Substitutions in a nanobody against a hemerythrin domain-containing protein

The target was a hemerythrin domain-containing protein from Hyphomicrobiales: MQNDGELEMVMRHVKKGREHIARQHEIIADFKDKGFPTGEAEEFLATLLELQRQHEEHLAHVRKKLGLEE

The starting nanobody, numbered sequentially along its chain, was: EVQLVESGGRLVRTGGSLRLSCAASGFIGSIVAVGWFRQAPGKEREVVAAIFIRRGTTWHADFVKGRFTISRDNAKNTVYLQMNSLKPEDTAVYYCAAFVGFNPDTPLSYWGQGTQVTVSS

A model of the two together, with the target as the first chain:
């Protein structure tokens, strides 16, 4: 019960992180198309990528804790 | 779900000043940047200035640098464009646009209906 909750939470973070990254790529492309500067948007993409790496590490640790290594 | 209303456009003389306002309402917490754009008859829409919400960083196109300043008032959810030393070539419809992050289920941007600025000789 408690283990399922932690796994579900971490999986939501990984899924949301992927969605945020895809969205940020769309924002950067739209900024370029409109002549907007992209520097801050590209810095934020780098932040999202690092957060995603951390989320995926967390998921791997939770799966190992629960014996769900694949 | 974001509504933007521009105001402040009017007829002014060359050398004059004007302040445009862009009032935002609706779900504004997801806005990551606001820009001012302009479009003169027969020309393509062009970006004039931008403000990036997280850091408050501003940017201005070279053709307005030193004359126009973008700013915002967070308490009023309003972005401004202060336009000084106006020239006839600044005559255009001015639009504000809000760019949205975080929410993949929304449009990338929302646009106001525009406000006309006319600069006479």

All structures and effects described here came from computation, and none was measured in an experiment.

1. S109N, in the nanobody's CDR3, was predicted to bind about as tightly as the starting design. Ser109 only grazed target Asp30, whereas the longer asparagine formed a hydrogen bond with it. A hydrogen bond that must compete with water often gains little, which may have been the case here. The starting design remained the current lead.

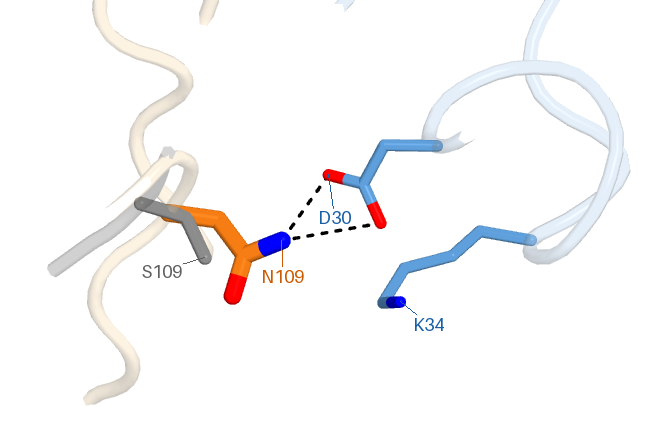
S109N beside target Asp30 and Lys34, with the old side chain in gray, the new one in orange and target residues in blue. Throughout, dashed lines are the polar contacts of just the one model drawn; the text goes by what most predictions agree on, which may be fewer bonds.

2. The double mutant T57H/S109D was computed to be favorable and became the current lead. In CDR2, Thr57 had hardly reached target Glu40, while histidine lay against it and made a hydrogen bond. In CDR3, Asp109 formed a salt bridge with target Lys34, although it also brought a negative charge close to target Asp30. The new contacts apparently outweighed that repulsion, but neither substitution was tested alone, so the gain belonged to the pair.

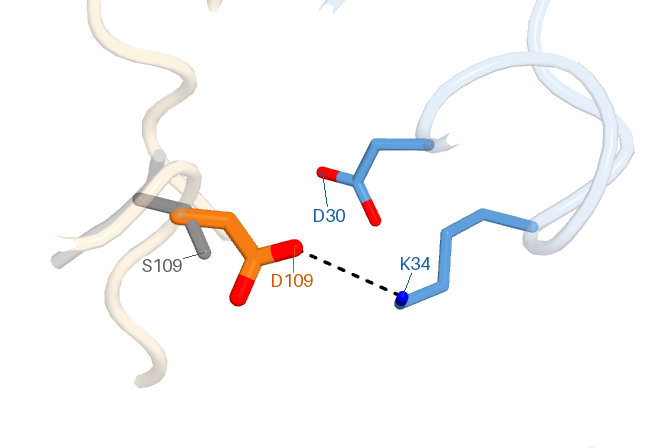
S109D with target Asp30 and Lys34.

3. With A50V in CDR2, the nanobody was predicted to bind far more weakly than the current lead, and the substitution was dropped. Ala50 had rested against Phe36, in a loop of the target. Valine's additional methyl groups might have been hard to accommodate in this particular background, but the mutant could not be placed reliably on the target, so there were no new contacts to confirm a cause.

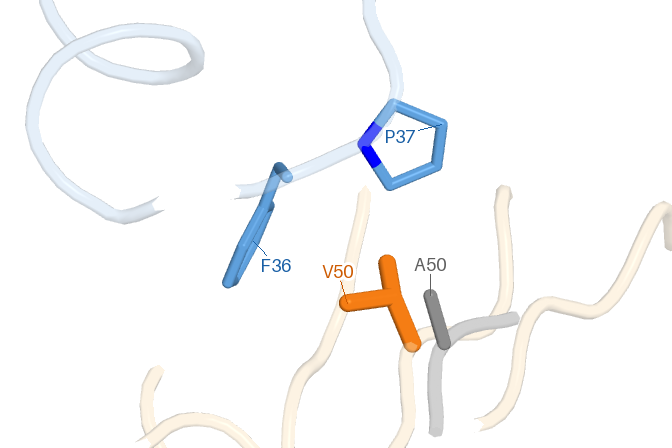
A50V next to target Phe36 and Pro37.

4. I28T, in CDR1, left predicted binding essentially unchanged and was not kept. Neither isoleucine nor threonine made a lasting contact with the target, which probably explained why trading a hydrophobic side chain for a smaller, polar one mattered so little.

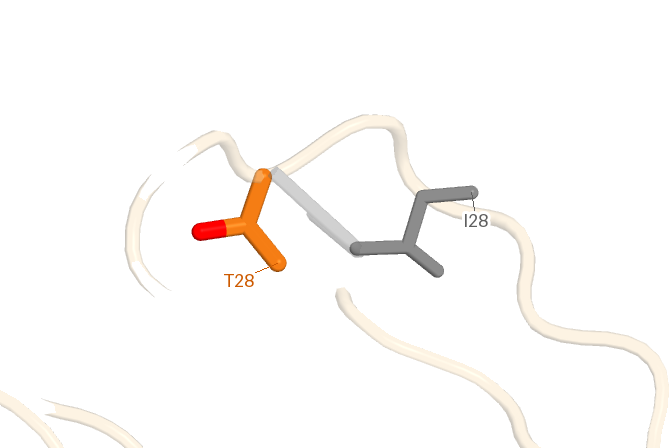
I28T, with no target residue near enough to be drawn.

5. W59R/L108R was computed to be strongly unfavorable. In the current lead, Trp59 of CDR2 lay against target Pro37, and Leu108 of CDR3 nestled among Arg23, Glu26, Ile27 and Asp30 on a target helix. The mutant had no dependable binding geometry. Both substitutions put a flexible, charged side chain in place of a hydrophobic one, and either or both could have been responsible. Neither was retained.

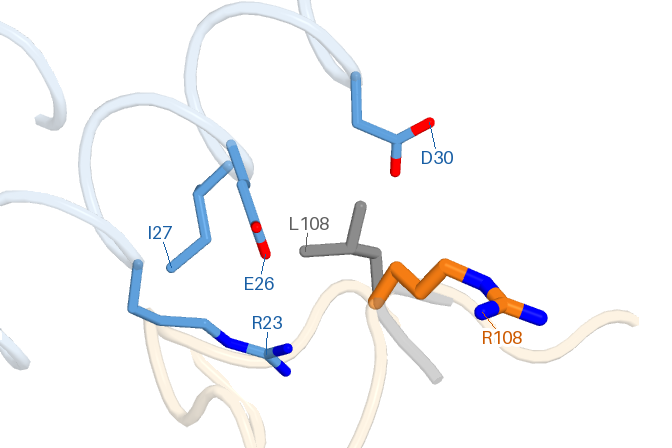
L108R laid onto the earlier design's pose, with target Arg23, Glu26, Ile27 and Asp30.

6. The CDR3 mutant F102L was predicted to bind much more tightly, and it took over as the current lead. Phe102 had contacted only target Phe44. Leucine kept that contact and also reached target His20, Gln24 and Leu48, suggesting that a smaller, branched side chain settled among these helical residues better than a flat ring. The backbone hydrogen bond from nanobody Val100 to target Arg23 was lost, evidently at an affordable cost.

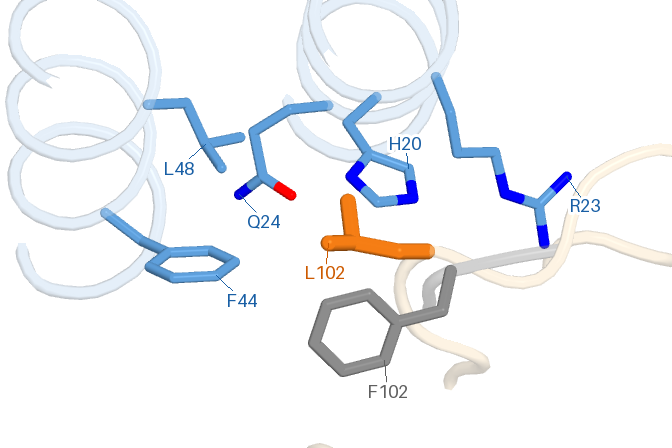
F102L among target His20, Arg23, Gln24, Phe44 and Leu48.

7. At the neighboring position, G101M was computed to be highly unfavorable, so glycine stayed. In the current lead, the backbone of Gly101 hydrogen-bonded to target Arg23, while the mutant gave no trustworthy model of the complex. Glycine takes little room and permits backbone angles that other residues resist, so methionine may have crowded the interface or bent the loop away from Arg23.

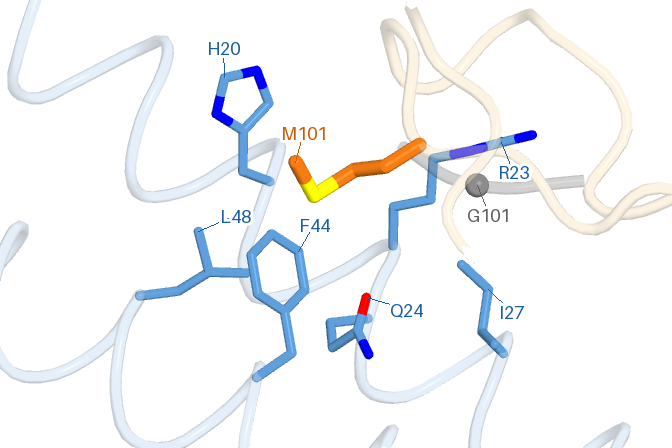
G101M with target His20, Arg23, Gln24, Ile27, Phe44 and Leu48.

8. L108F was predicted to bind far more weakly and was set aside. Leucine had fitted against target Arg23, Glu26, Ile27 and Asp30, but with phenylalanine the nanobody's position became uncertain. Since both side chains are hydrophobic, the likely problem was the ring's size and shape against the helix.

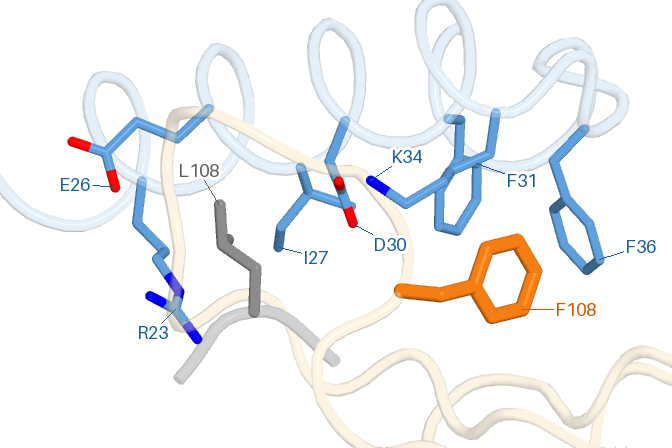
L108F superimposed on the earlier design's pose, near target residues including Arg23, Glu26, Ile27 and Asp30.

9. A50V, now made in a nanobody carrying Leu102, was computed to be favorable and gave the new current lead. Ala50 had touched target Phe36 and Pro37, whereas valine touched only Phe36, and the surrounding contacts shifted. Nanobody Val47 gained contact with target Gly35, Phe52 with target Phe31, and Trp59 with target Phe36. Meanwhile, nanobody Ala33 lost target Phe36, and Phe52 lost target Glu40. The target loop seemed to sit more snugly as a result. The same substitution had been strongly unfavorable in mutant 3, and the backgrounds differed only by F102L, so the fit of CDR3 may have determined whether valine could be accommodated.

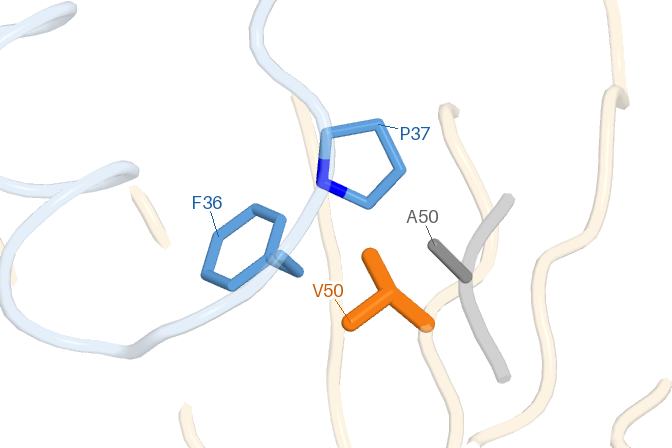
A50V alongside target Phe36 and Pro37.

10. The charge reversal D109R was predicted to bind much more weakly, and aspartate was kept. Asp109 had formed a salt bridge with target Lys34 while sitting close to target Asp30. Arginine could in principle have paired with Asp30, but no convincing complex emerged. Losing the bridge and placing a positive charge beside Lys34 was a plausible cause.

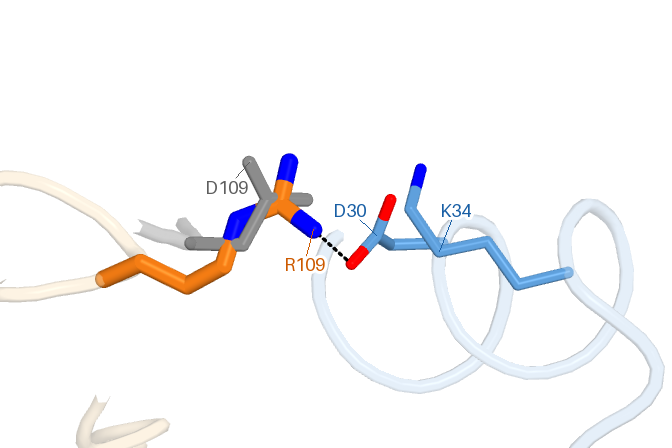
D109R near target Asp30 and Lys34.

11. N103T, in CDR3, was computed to be very unfavorable and was discarded. Asn103 had hydrogen-bonded to target Arg23 through its backbone, which threonine also has, so the contacts alone did not explain the result. The mutant's placement was unresolved. Perhaps a beta-branched residue disfavored the loop shape that presented this backbone to the target.

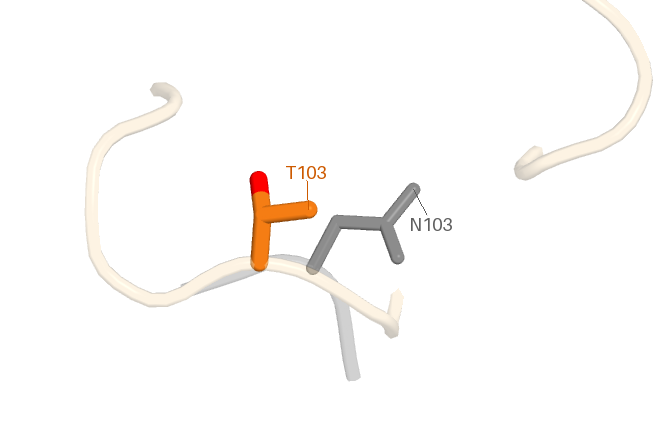
N103T laid onto the earlier design's pose, with no target residue close enough to show.

12. T106W was predicted to bind far more weakly than the current lead, which stayed unchanged. Thr106 in CDR3 had held target Arg23 through both its backbone and its side-chain hydroxyl. Tryptophan removed the hydroxyl and added a bulky indole that may not have fitted beside the arginine, although the modelled complex was too uncertain to show this.

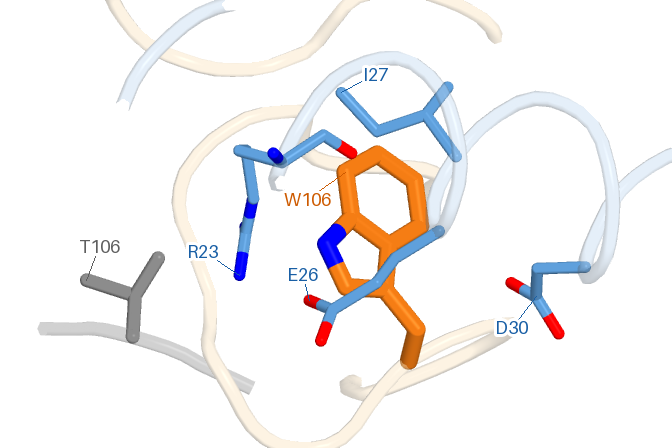
T106W overlaid on the earlier design's pose, with target Arg23, Glu26, Ile27 and Asp30.

13. D109I was computed to be strongly unfavorable and was not carried forward. Isoleucine removed the like charge near target Asp30, but also the partner for target Lys34, and no reliable bound arrangement was found. Together with D109R, this suggested that the salt bridge was worth more in this lead than relief from the repulsion.

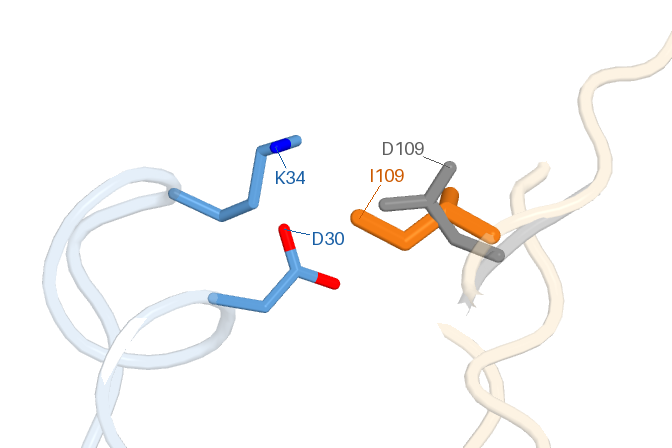
D109I placed on the earlier design's pose, beside target Asp30 and Lys34.

14. With F99Y in CDR3, the nanobody was predicted to bind much more weakly, so phenylalanine remained. Phe99 had been surrounded by target Asp30, Phe31, Lys34 and Phe36. Tyrosine added only a hydroxyl, yet the mutant had no well-defined position on the target. That group may have lacked room, or been stripped of water without finding a good partner.

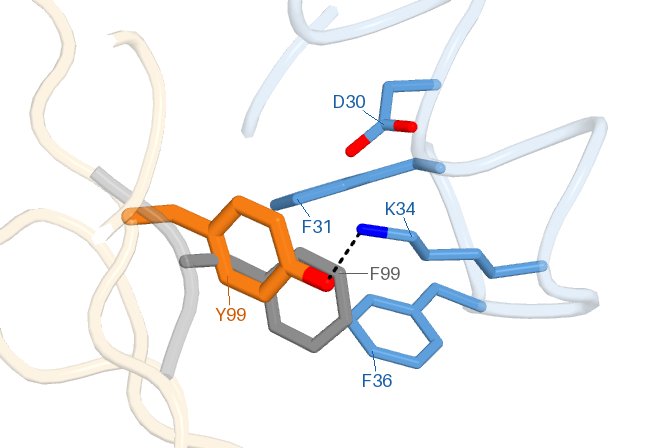
F99Y among target Asp30, Phe31, Lys34 and Phe36.

15. Shortening a CDR3 side chain with L102V was computed to be highly unfavorable, and leucine was retained. Leu102 had contacted target His20, Arg23, Gln24, Phe44 and Leu48, while valine yielded no credible complex. Being smaller than phenylalanine was therefore not enough. Valine branches right next to the backbone and probably could not reach across the patch that leucine covered.

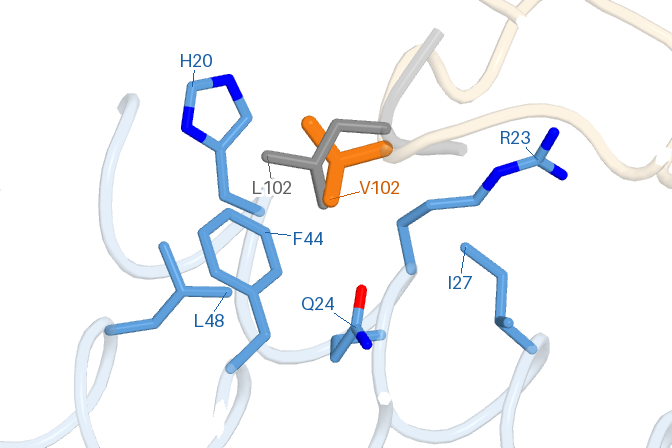
L102V with target His20, Arg23, Gln24, Ile27, Phe44 and Leu48.

16. T106Q was computed to be roughly neutral, and the current lead kept its threonine. Glutamine preserved the backbone hydrogen bond to target Arg23 but lost the one from the side chain. The hydroxyl thus appeared dispensable, which made bulk the likelier explanation for the result with T106W.

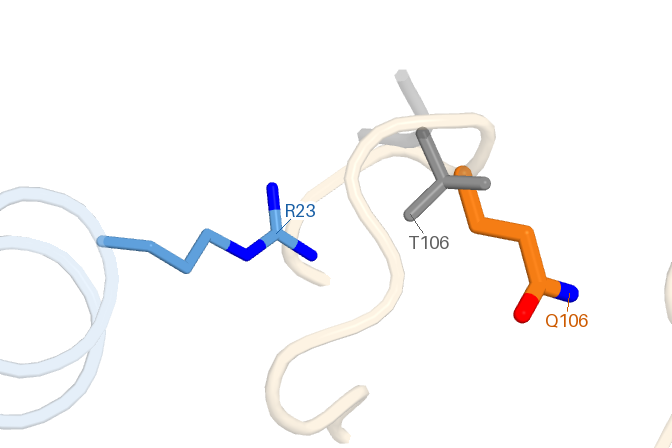
T106Q beside target Arg23.

17. F99I/L108E was predicted to bind far more weakly and was rejected. Isoleucine removed the aromatic ring that had met target Asp30, Phe31, Lys34 and Phe36. Glutamate put a negative charge where leucine had lain against target Ile27 and the acidic Glu26 and Asp30. Either change could have been costly, and with no reliable structure for the mutant their shares could not be separated.

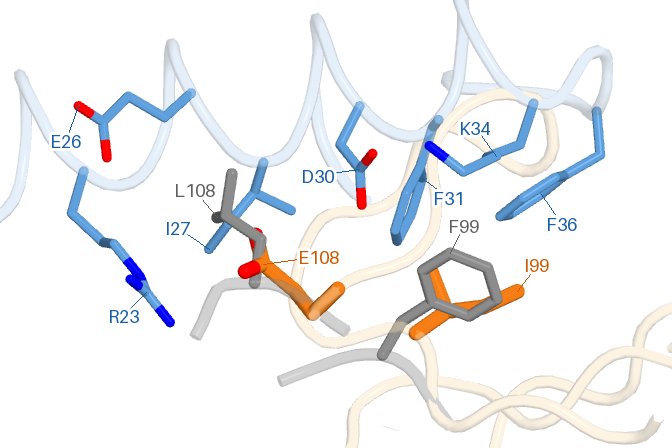
F99I/L108E laid onto the earlier design's pose, with target Arg23, Glu26, Ile27, Asp30, Phe31, Lys34 and Phe36.

18. Enlarging the ring with F99W was computed to be strongly unfavorable, and it was not adopted. Tryptophan still contacted target Phe31, Lys34 and Phe36 and now hydrogen-bonded to target Asp30, while nanobody Ala33 gained contact with Phe31. However, nanobody Asp109 lost its salt bridge with Lys34, and a backbone hydrogen bond to target Arg23 moved from Gly101 to Val100. The larger ring seemed to displace CDR3, at a cost that its new contacts did not repay.

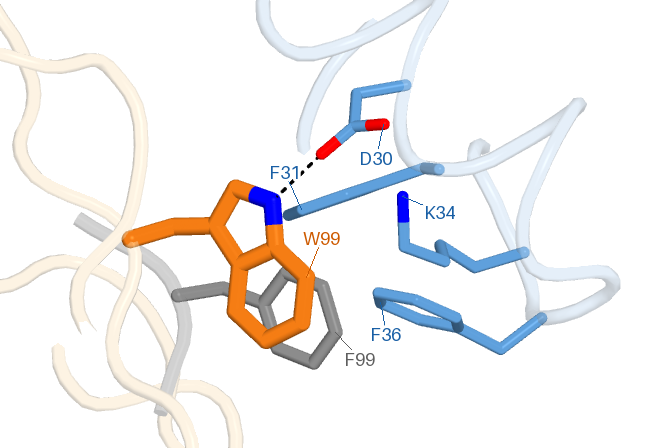
F99W with target Asp30, Phe31, Lys34 and Phe36.

19. F99L was predicted to bind much more weakly, leaving the current lead in place. The mutant could not be positioned with any certainty, and leucine presumably failed to fill the space that Phe99 had occupied between target Asp30, Phe31, Lys34 and Phe36. The exchange that had helped at position 102 thus did the opposite here, where the site appeared to need a flat, nonpolar ring of just this size.

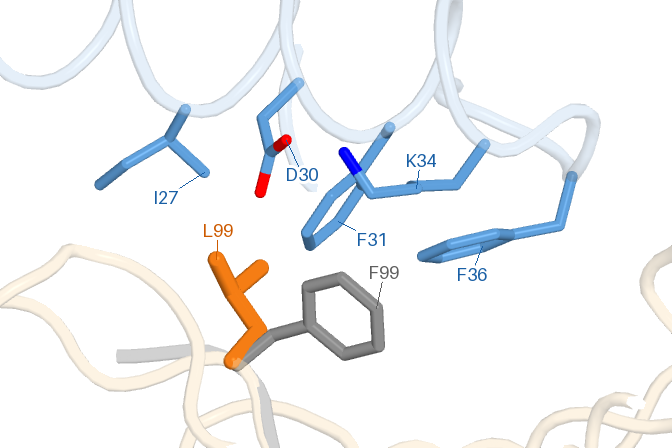
F99L superimposed on the earlier design's pose, with target Ile27, Asp30, Phe31, Lys34 and Phe36.

The best design of the series was mutant 9, which carried A50V/T57H/F102L/S109D. It had a confidently modelled interface and was predicted to bind far more tightly than the starting nanobody.

Its sequence was: EVQLVESGGRLVRTGGSLRLSCAASGFIGSIVAVGWFRQAPGKEREVVAVIFIRRGHTWHADFVKGRFTISRDNAKNTVYLQMNSLKPEDTAVYYCAAFVGLNPDTPLDYWGQGTQVTVSS

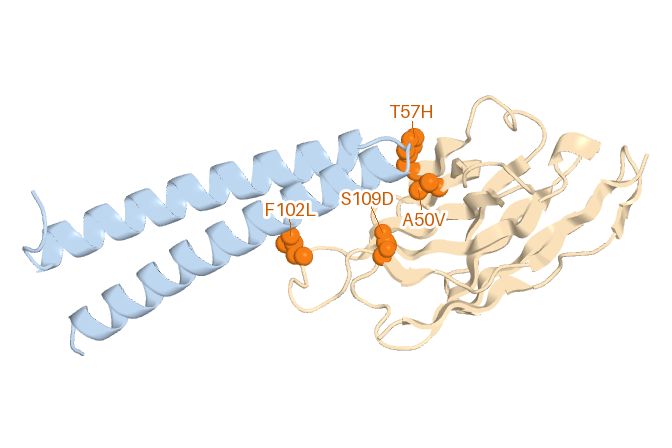
The whole final complex, with the target in pale blue, the nanobody in pale orange and the side chains that differ from the start as orange spheres.

Against this target, the predictions favored closely fitted hydrophobic side chains in CDR3: phenylalanine at 99 against target Phe31 and Phe36, leucine at 102 against the patch around target Phe44 and Leu48, and leucine at 108 against the helix around target Ile27. They also favored a loop that offered its backbone to target Arg23, through Gly101, Asn103, Thr106 and Pro107, with glutamine tolerated at 106.

The target loop from Gly35 to Pro37 was best met by a hydrophobic surface of nanobody Phe37, Val47, Val50, Phe52 and Trp59, with valine at 50 favored only once Leu102 was present. Charged residues complemented this packing. Nanobody Arg55 paired with target Glu43, and Asp109 paired with target Lys34, which also lay against nanobody Trp111. His57 arrived with Asp109 but made no steady contact in the final model, so its own value remained uncertain.

The predictions argued against resizing the side chains at 99, 102 and 108, adding much bulk at 101 or 106, placing threonine at 103, or replacing the acid at 109 with a basic or hydrophobic residue. At the closely fitted positions, even substitutions usually considered conservative carried large computed penalties.